The target was an XRE family transcriptional regulator from Pseudomonadota.

Target sequence: MNLPPDQPPPAKLKLTPEERRARQADRLTTIRLRMAIGHELNARSITTPAAIGEALGMPAAEATSLLTRRQWREGDVARLKAAAARLGLQVPPMAGVEVHLRPD

Starting nanobody (the binder, numbered sequentially): QVQLVESGGGLVQPGGSLRLSCAASGFTISDYYMTWVRQAPGKGPEWIAVILDEDLTLRTDSTKGRFTISRDNAKNTLYLQMTSLKPEDTALYYCAKSEIFGHLLEYRGPGTQVTVSS

A model of the two together, with the target as the first chain:
């Protein structure tokens, strides 16, 4: 007989362990991409929201939101990869970075 | 209104320890990516560590695990615990808000000097 899992109520997002790992991997990927894109924009002296939007091929408000958002949103990795490609970036994994996960 | 004030730097011998503090006012640090950066004389800024979520931090492996970022949300204060300090760690250390754009560090503090010397 299998006991039901003792999981918290759905008031907080309820994810399987695999889904949690995938979302954390996506968050790390978005951070890597955001840092690379930001560094490149700075190197090109592209600093105003309007210029950033033009460089990334999207409206200024959308570009700003995409580059500064803390919350995970589906599709952000794909949007950031497209932005990086438009800038001609090859974005390797973040070498030289140590990841530290703390328990709740 | 927005202010970051670093403290805890100073002169320390090799092998010593320091805890740097970054007191924030005018915003809530838990709402932002908070970062430590250092800059040695004649060099560009070097990213040290960032706190992303309550349970996730990233740090450069160039410091060989000697530096640990943390925060106290009740005090609105960011910390950098530094151990086994070496002369190459001599730099101005500053905290920053919103490190996501390399050039749009939305705000940074004036920094605190760390000097490691015999």
């Amino acid at each position: 007989m299998n006991l039901p899992p003792d999981q918290p109520p759905p008031a907080k997002l309820k994810l399987t362990p695999e889904e949690r790992r995938a979302r954390q991997a996506d968050r790390l990927t978005t951070i890597r991409l955001r840092m690379a894109i930001g560094h490149e924009l700075n190197a090109r002296s592209i600093t105003t929201p309007a210029a950033i939007g033009e460089a990334l091929g999207m409206p200024a408000a959308e570009a700003t939101s995409l580059l500064t958002r803390r919350q995970w949103r589906e599709g952000d990795v794909a949007r950031l990869k497209a932005a990086a490609a438009r800038l001609g970036l090859q974005v390797p994994p973040m070498a030289g970075v140590e990841v530290h996960l703390r328990p709740d | 209104q927005v202010q970051l004030v670093e403290s805890g730097g100073g002169l320390v011998q090799p092998g010593g320890s320091l805890r740097l503090s970054c007191a924030a006012s005018g915003f809530t640090i838990s709402d932002y990516y908070m970062t430590w950066v250092r800059q040695a004389p004649g060099k560009g800024p070097e990213w040290i560590a960032v706190i992303l979520d309550e349970d996730l931090t990233l740090r450069t492996d160039s410091t060989k695990g000697r530096f640990t970022i943390s925060r106290d949300n009740a005090k609105n204060t960011l910390y950098l615990q530094m151990t086994s300090l070496k002369p190459e760690d001599t730099a101005l250390y500053y905290c920053a808000k919103s490190e996501i754009f390399g050039h749009l560090l939305e705000y940074r503090g004036p920094g605190t000097q760390v000097t490691v010397s015999s």

All structures and binding outcomes described here were predicted computationally, and none was measured.

## Trial 1: H103->Y

For H103->Y in the binder's CDR3, the model expected binding to hold. Histidine had hydrogen-bonded to the backbone of target G38 and I46 and rested against L41, N42 and T47. Tyrosine lay against target H39 instead, and binder E54 lost its backbone hydrogen bond to target R102. The histidine contacts thus appeared replaceable. The starting design remained the template, the best design so far.

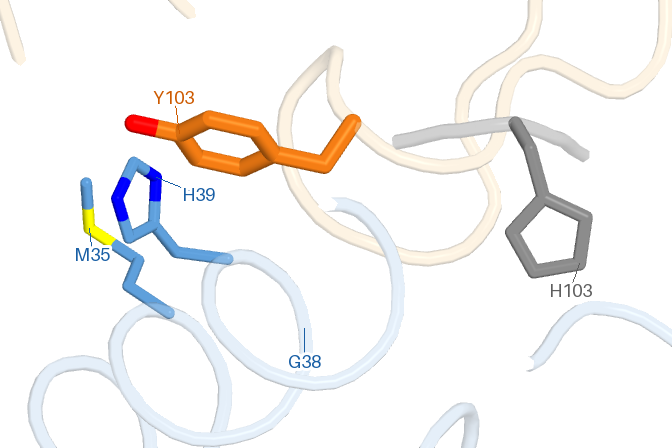
H103->Y near target M35, G38 and H39, with the old binder laid onto the new pose (old side chain gray, new side chain orange, target residues blue). Throughout, dashed lines are the polar contacts of just the one model drawn; some don't hold up in repeat predictions, and the text doesn't count them.

## Trial 2: L58->R

Our model estimated that L58->R in CDR2 diminished binding. Leucine had nestled against target L28, V97 and V99, whereas the arginine variant could not be placed reliably on the target. This hydrophobic patch probably accommodated a long, charged side chain poorly. Leucine was retained.

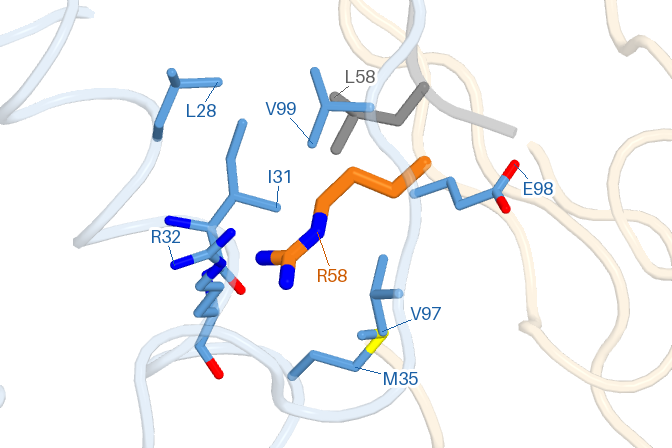
L58->R among target L28, I31, M35, V97 and V99.

## Trial 3: H103->V

Against this target, H103->V was predicted to have essentially no effect. Valine gave up the histidine's hydrogen bonds but stayed at the same site, contacting target G38, L41, N42 and I52. Nonpolar packing seemed to serve about as well here. The template was unchanged.

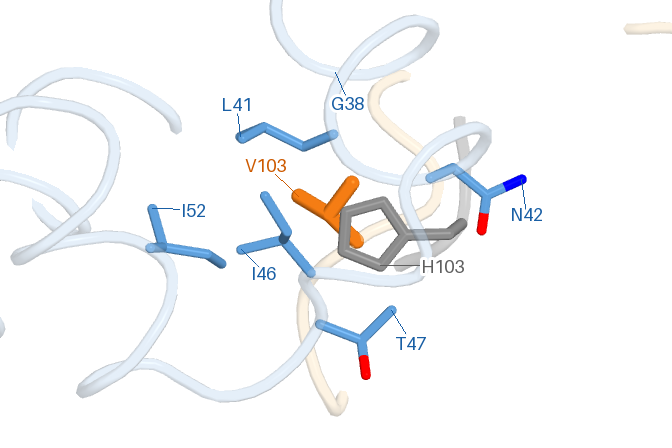
H103->V beside target G38, L41, N42 and I52.

## Trial 4: T57->H and L104->T

What T57->H in CDR2 and L104->T in CDR3 did to predicted binding was weaken it. Binder T57 had paired its backbone with that of target H100, while binder L104 had only grazed target T47 and I52. The variant gave no dependable complex, and the loss could not be assigned to either substitution. Both were dropped.

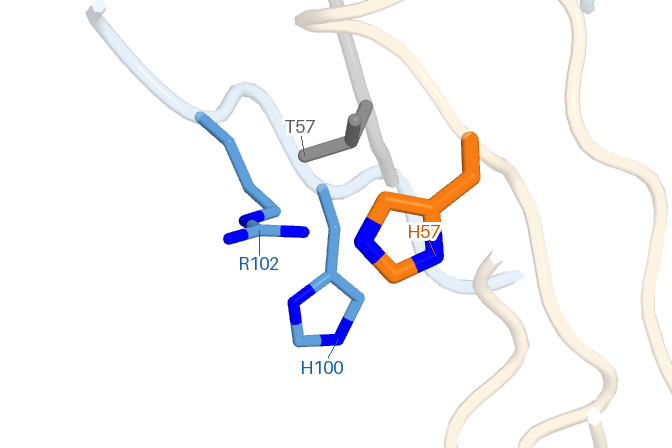
T57->H beside target H100 and R102.

## Trial 5: R59->H and H103->K

For R59->H in CDR2 with H103->K in CDR3, the model expected binding to stay about level. H59 kept the backbone pairing with target E98 but traded arginine's salt bridge and packing there for a hydrogen bond and packing with target H100. K103 retained only the contact with target N42. Gains may have offset losses, and neither substitution was carried forward.

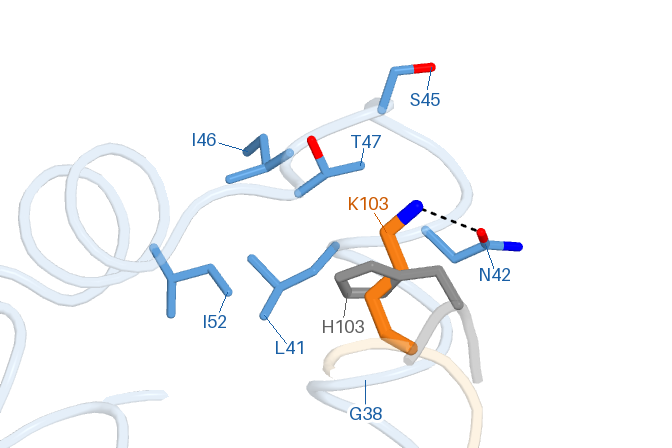
H103->K near target L41, N42, I46 and T47.

## Trial 6: F101->H

Our model estimated that F101->H in CDR3 reduced binding. Phenylalanine had made only glancing contact with target G38 and L67, yet with histidine the binder's placement became uncertain. Those light contacts did not explain the loss, although a more polar ring may have suited the largely nonpolar surroundings poorly. The template stood.

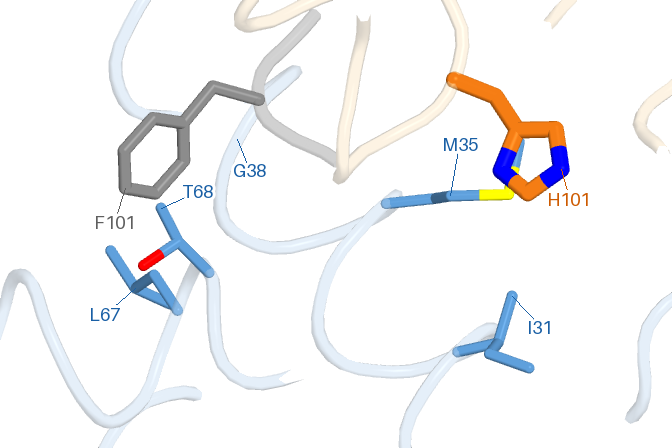
F101->H near target I31, M35, G38 and L67, with the variant laid onto the earlier design's pose.

## Trial 7: Y33->R and T57->V

The pairing of Y33->R in CDR1 with T57->V in CDR2 was predicted to be unfavorable. Y33 had lain against target R70 and hydrogen-bonded to its backbone, and T57 had paired with the backbone of target H100. No reliable arrangement emerged for the variant. Repulsion between the new arginine and target R70 was plausible, but could not be separated from any effect of valine. Neither substitution was kept.

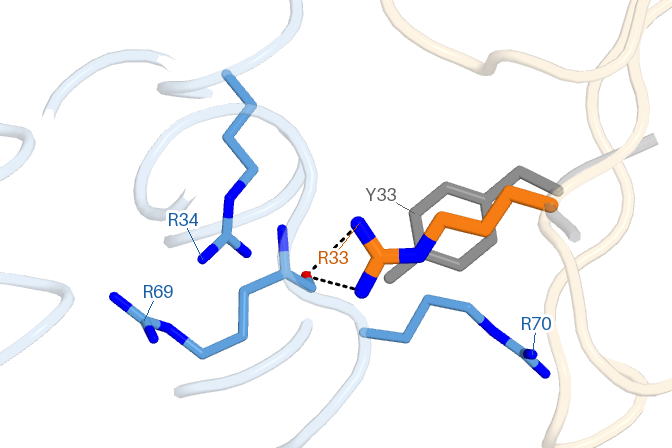
Y33->R near target R34, R69 and R70.

## Trial 8: T57->S and E99->K

What T57->S in CDR2 and E99->K in CDR3 did to modelled binding was strengthen it. Serine preserved the backbone pairing with target H100, and lysine reached target T68, whereas glutamate had made no stable contact. Binder Y32 also gained a backbone hydrogen bond to target R70, and binder D55 a salt bridge with target R27. The charge reversal may have suited this arginine-rich target, but neither substitution was tested alone. Both entered the template.

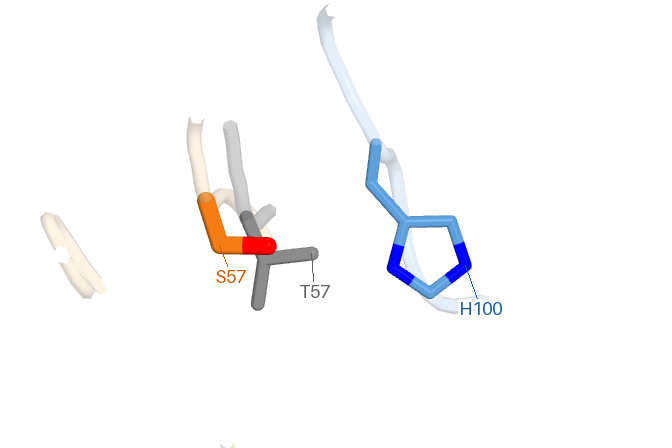
T57->S beside target H100.

## Trial 9: L52->V

For L52->V in CDR2, the model expected binding to rise. Like leucine, valine packed against target I31 and hydrogen-bonded through its backbone to target R70, while the bond from binder Y32 to that arginine disappeared. The contacts did not account for the gain, though the shorter side chain may have fitted more easily. This variant became the template.

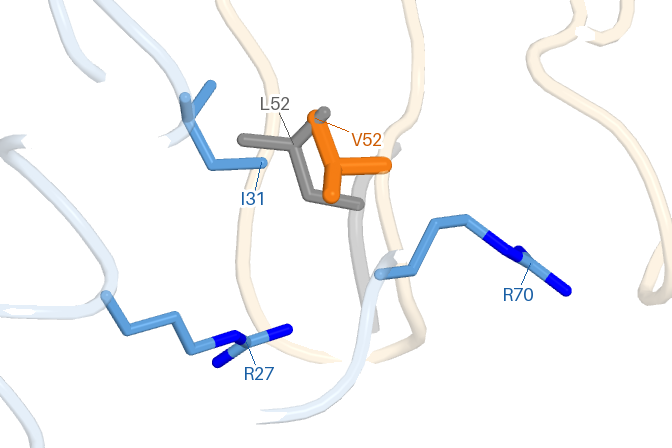
L52->V among target R27, I31 and R70.

## Trial 10: G102->M

Our model estimated that G102->M in CDR3 did not appreciably change binding. Glycine had skimmed the target helix at M35, G38, H39 and N42. Methionine settled against target M35 and H39, and its backbone bonded to N42, but the salt bridge between binder D55 and target R27 was lost. These effects may have cancelled, and glycine was retained.

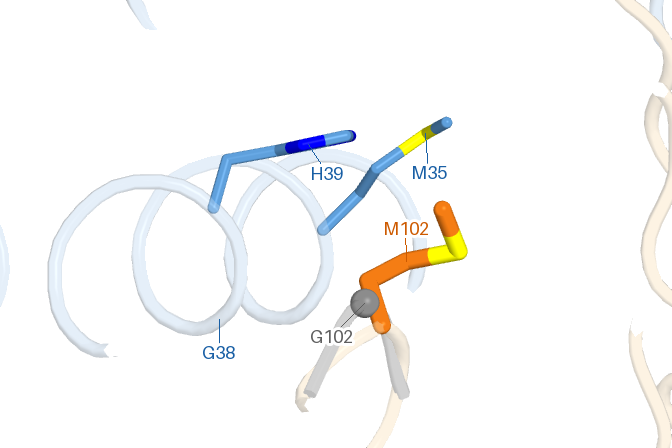
G102->M beside target M35, G38 and H39.

## Trial 11: L105->G

Against this target, L105->G in CDR3 was computed to be neutral. Neither residue made a persistent target contact in this comparison, which probably explained why removing the side chain cost little. The template kept leucine.

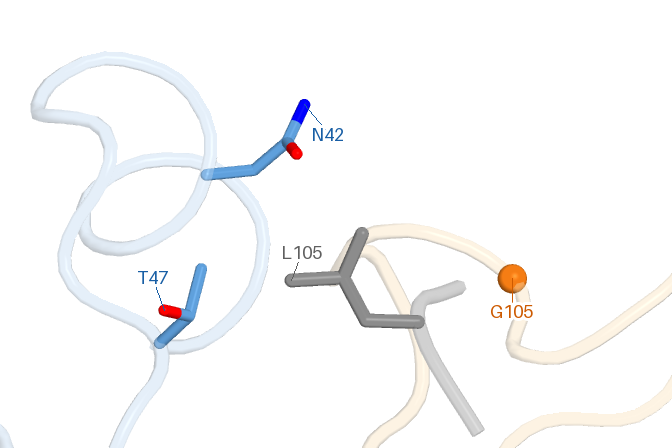
L105->G near target N42 and T47.

## Trial 12: S57->Q

S57->Q in CDR2 left predicted binding much as it was. Glutamine maintained the backbone pairing with target H100 and also leaned on that residue, while binder R59 gained a hydrogen bond and packing with it. The added contacts brought no clear benefit, suggesting that position 57 contributed mainly through its backbone. Serine stayed in the template.

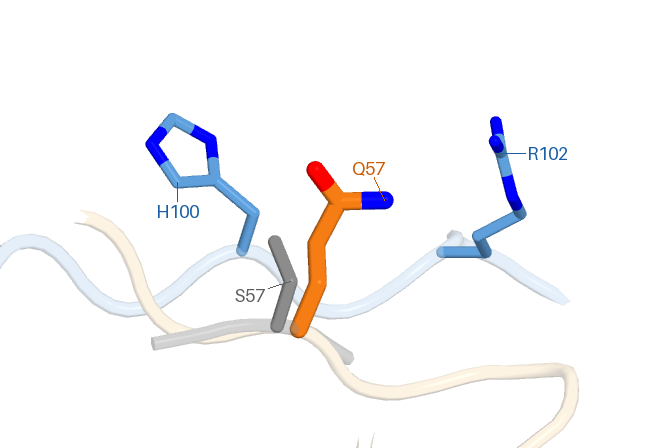
S57->Q beside target H100 and R102.

## Trial 13: K99->Y and I100->Y

For K99->Y with I100->Y in CDR3, the model expected binding to fall. Y99 still touched target T68, and Y100 extended isoleucine's contact with target L67 to I52 and T68. Binder Y33 also gained packing against target T68, and binder F101 against target R34. The broader contacts did not explain the decline, although adjacent bulky rings might have strained the loop. Both substitutions were discarded.

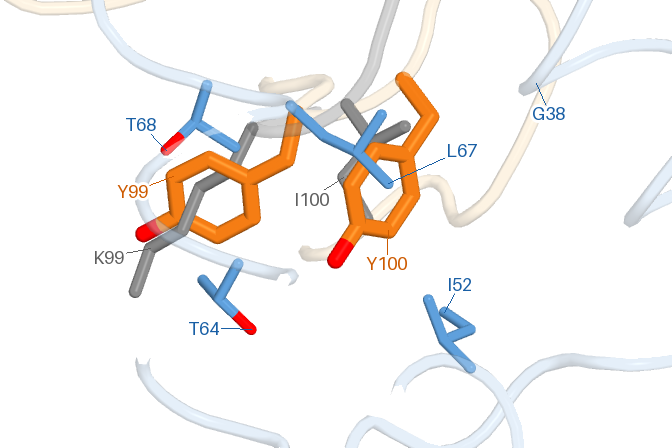
I100->Y and K99->Y near target I52, T64, L67 and T68.

## Trial 14: F101->L

Our model estimated that F101->L in CDR3 boosted binding greatly. In the current template, phenylalanine lay against target I31 and M35; leucine kept both and added R34. New packing joined binder V50 to target M35 and binder L56 to target V99, and the backbone of binder L104 bonded to target N42. Binder V52 lost its backbone bond to target R70, and binder H103 its packing against target G38. A smaller but still hydrophobic side chain probably let the binder sit better against the helix. The substitution joined the template.

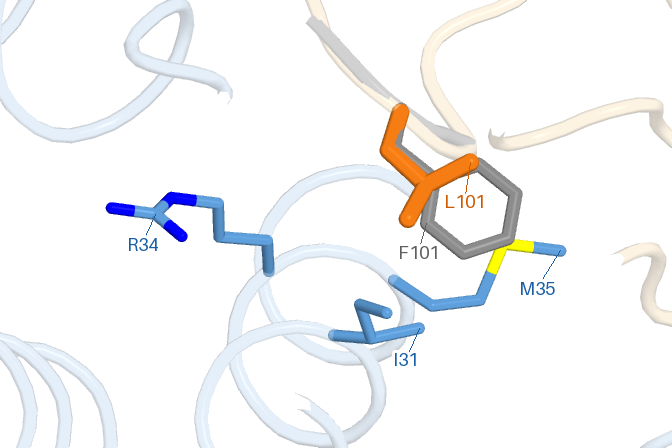
F101->L against target I31, R34 and M35.

## Trial 15: Y32->D and L58->R

The combination of Y32->D in CDR1 and L58->R in CDR2 was predicted to be strongly unfavorable. In this template the backbone of Y32 again bonded to target R70, which aspartate scarcely reached. L58 had contacted target I31, M35, V97 and V99, whereas arginine met only L28 and I31, leaving the target strand.

Despite some new contacts elsewhere, binder W47, V50 and D55 lost their interactions with target V97, M35 and R27, respectively. Charge in the hydrophobic patch was a likely contributor, given trial 2, but the share due to Y32->D was unknown. The template was retained.

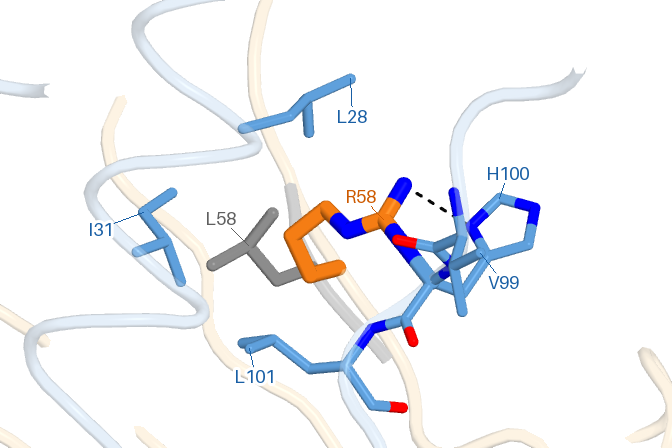
L58->R near target L28, I31 and V99, with the old binder laid onto the new pose.

## Trial 16: S57->R

What S57->R did to computed binding was leave it about the same. The backbone pairing with target H100 survived, although binder L56 lost contact with target V99. Tolerance of so different a side chain again pointed to a backbone role at this position. The substitution was not carried forward.

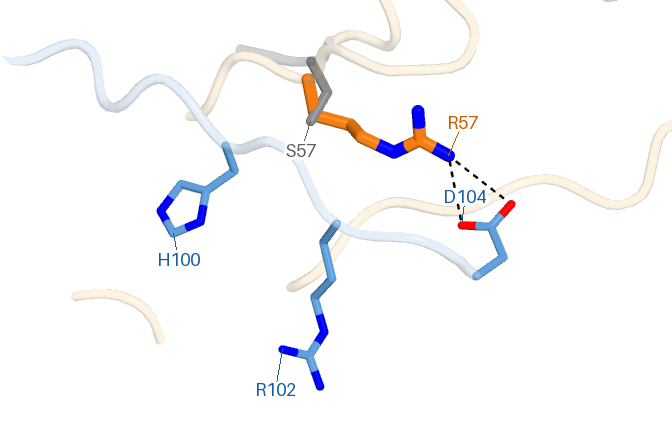
S57->R near target H100, R102 and D104.

## Trial 17: L58->Y

For L58->Y, the model expected binding to drop. Tyrosine kept leucine's contacts with target I31, M35, V97 and V99 and added R32, and binder S57 gained a hydrogen bond to the backbone of target H100. However, binder V50 parted from target M35, and binder L56 from target I31 and V99. The larger ring probably disturbed the packing of its neighbors. The template kept leucine.

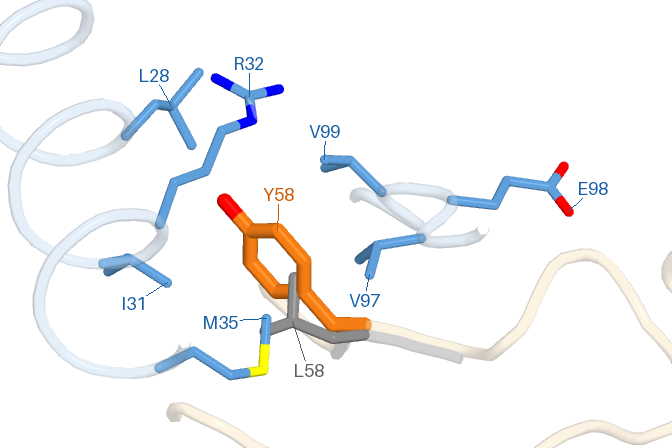
L58->Y among target I31, R32, M35, V97 and V99.

## Final design

The best design overall carried L52->V, T57->S, E99->K and F101->L, and its predicted binding was far better than that of the starting nanobody.

Final sequence: QVQLVESGGGLVQPGGSLRLSCAASGFTISDYYMTWVRQAPGKGPEWIAVIVDEDLSLRTDSTKGRFTISRDNAKNTLYLQMTSLKPEDTALYYCAKSKILGHLLEYRGPGTQVTVSS

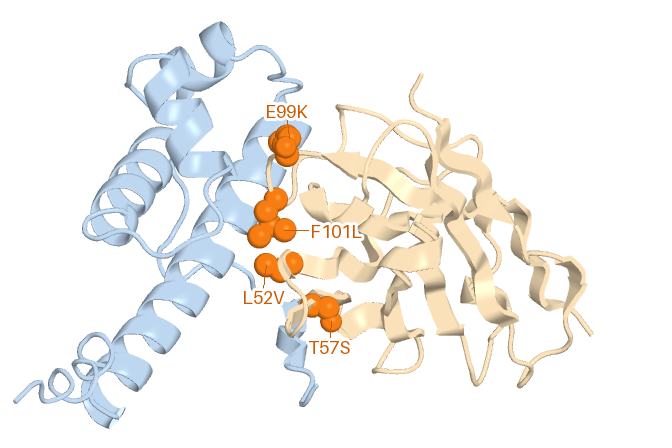
The whole final complex, with the target pale blue, the binder pale orange and the side chains that differ from the start as orange spheres.

## What the predictions favored

The predictions favored a binder whose D55, S57, R59 and D61 paired backbone to backbone with target R102, H100, E98 and G96, along a target strand and its flanks. Beside this pairing, binder W47, V50, V52, L56, L58 and L101 covered a hydrophobic surface centered on target I31, M35, V97 and V99. Moderately sized aliphatic side chains fared best where tested: valine over leucine at binder position 52, leucine over arginine or tyrosine at 58, and especially leucine over phenylalanine or histidine at 101.

Around that core, acidic binder D53 and D55 formed salt bridges with target R27, and binder R59 with target E98. Binder S30, Y32 and Y33 engaged target R70, and binder I100 rested on target L67. Serine at binder position 57 and lysine at 99 were favored as a pair. Positions 102, 103 and 105 tolerated the replacements tried without gain, as did 57 with glutamine or arginine.

Additional contacts alone did not ensure better predicted binding. The predictions favored preserving the backbone pairing and the close aliphatic packing, while avoiding positive charge or a bulky ring at binder position 58, a polar ring at 101, and paired tyrosines at 99 and 100.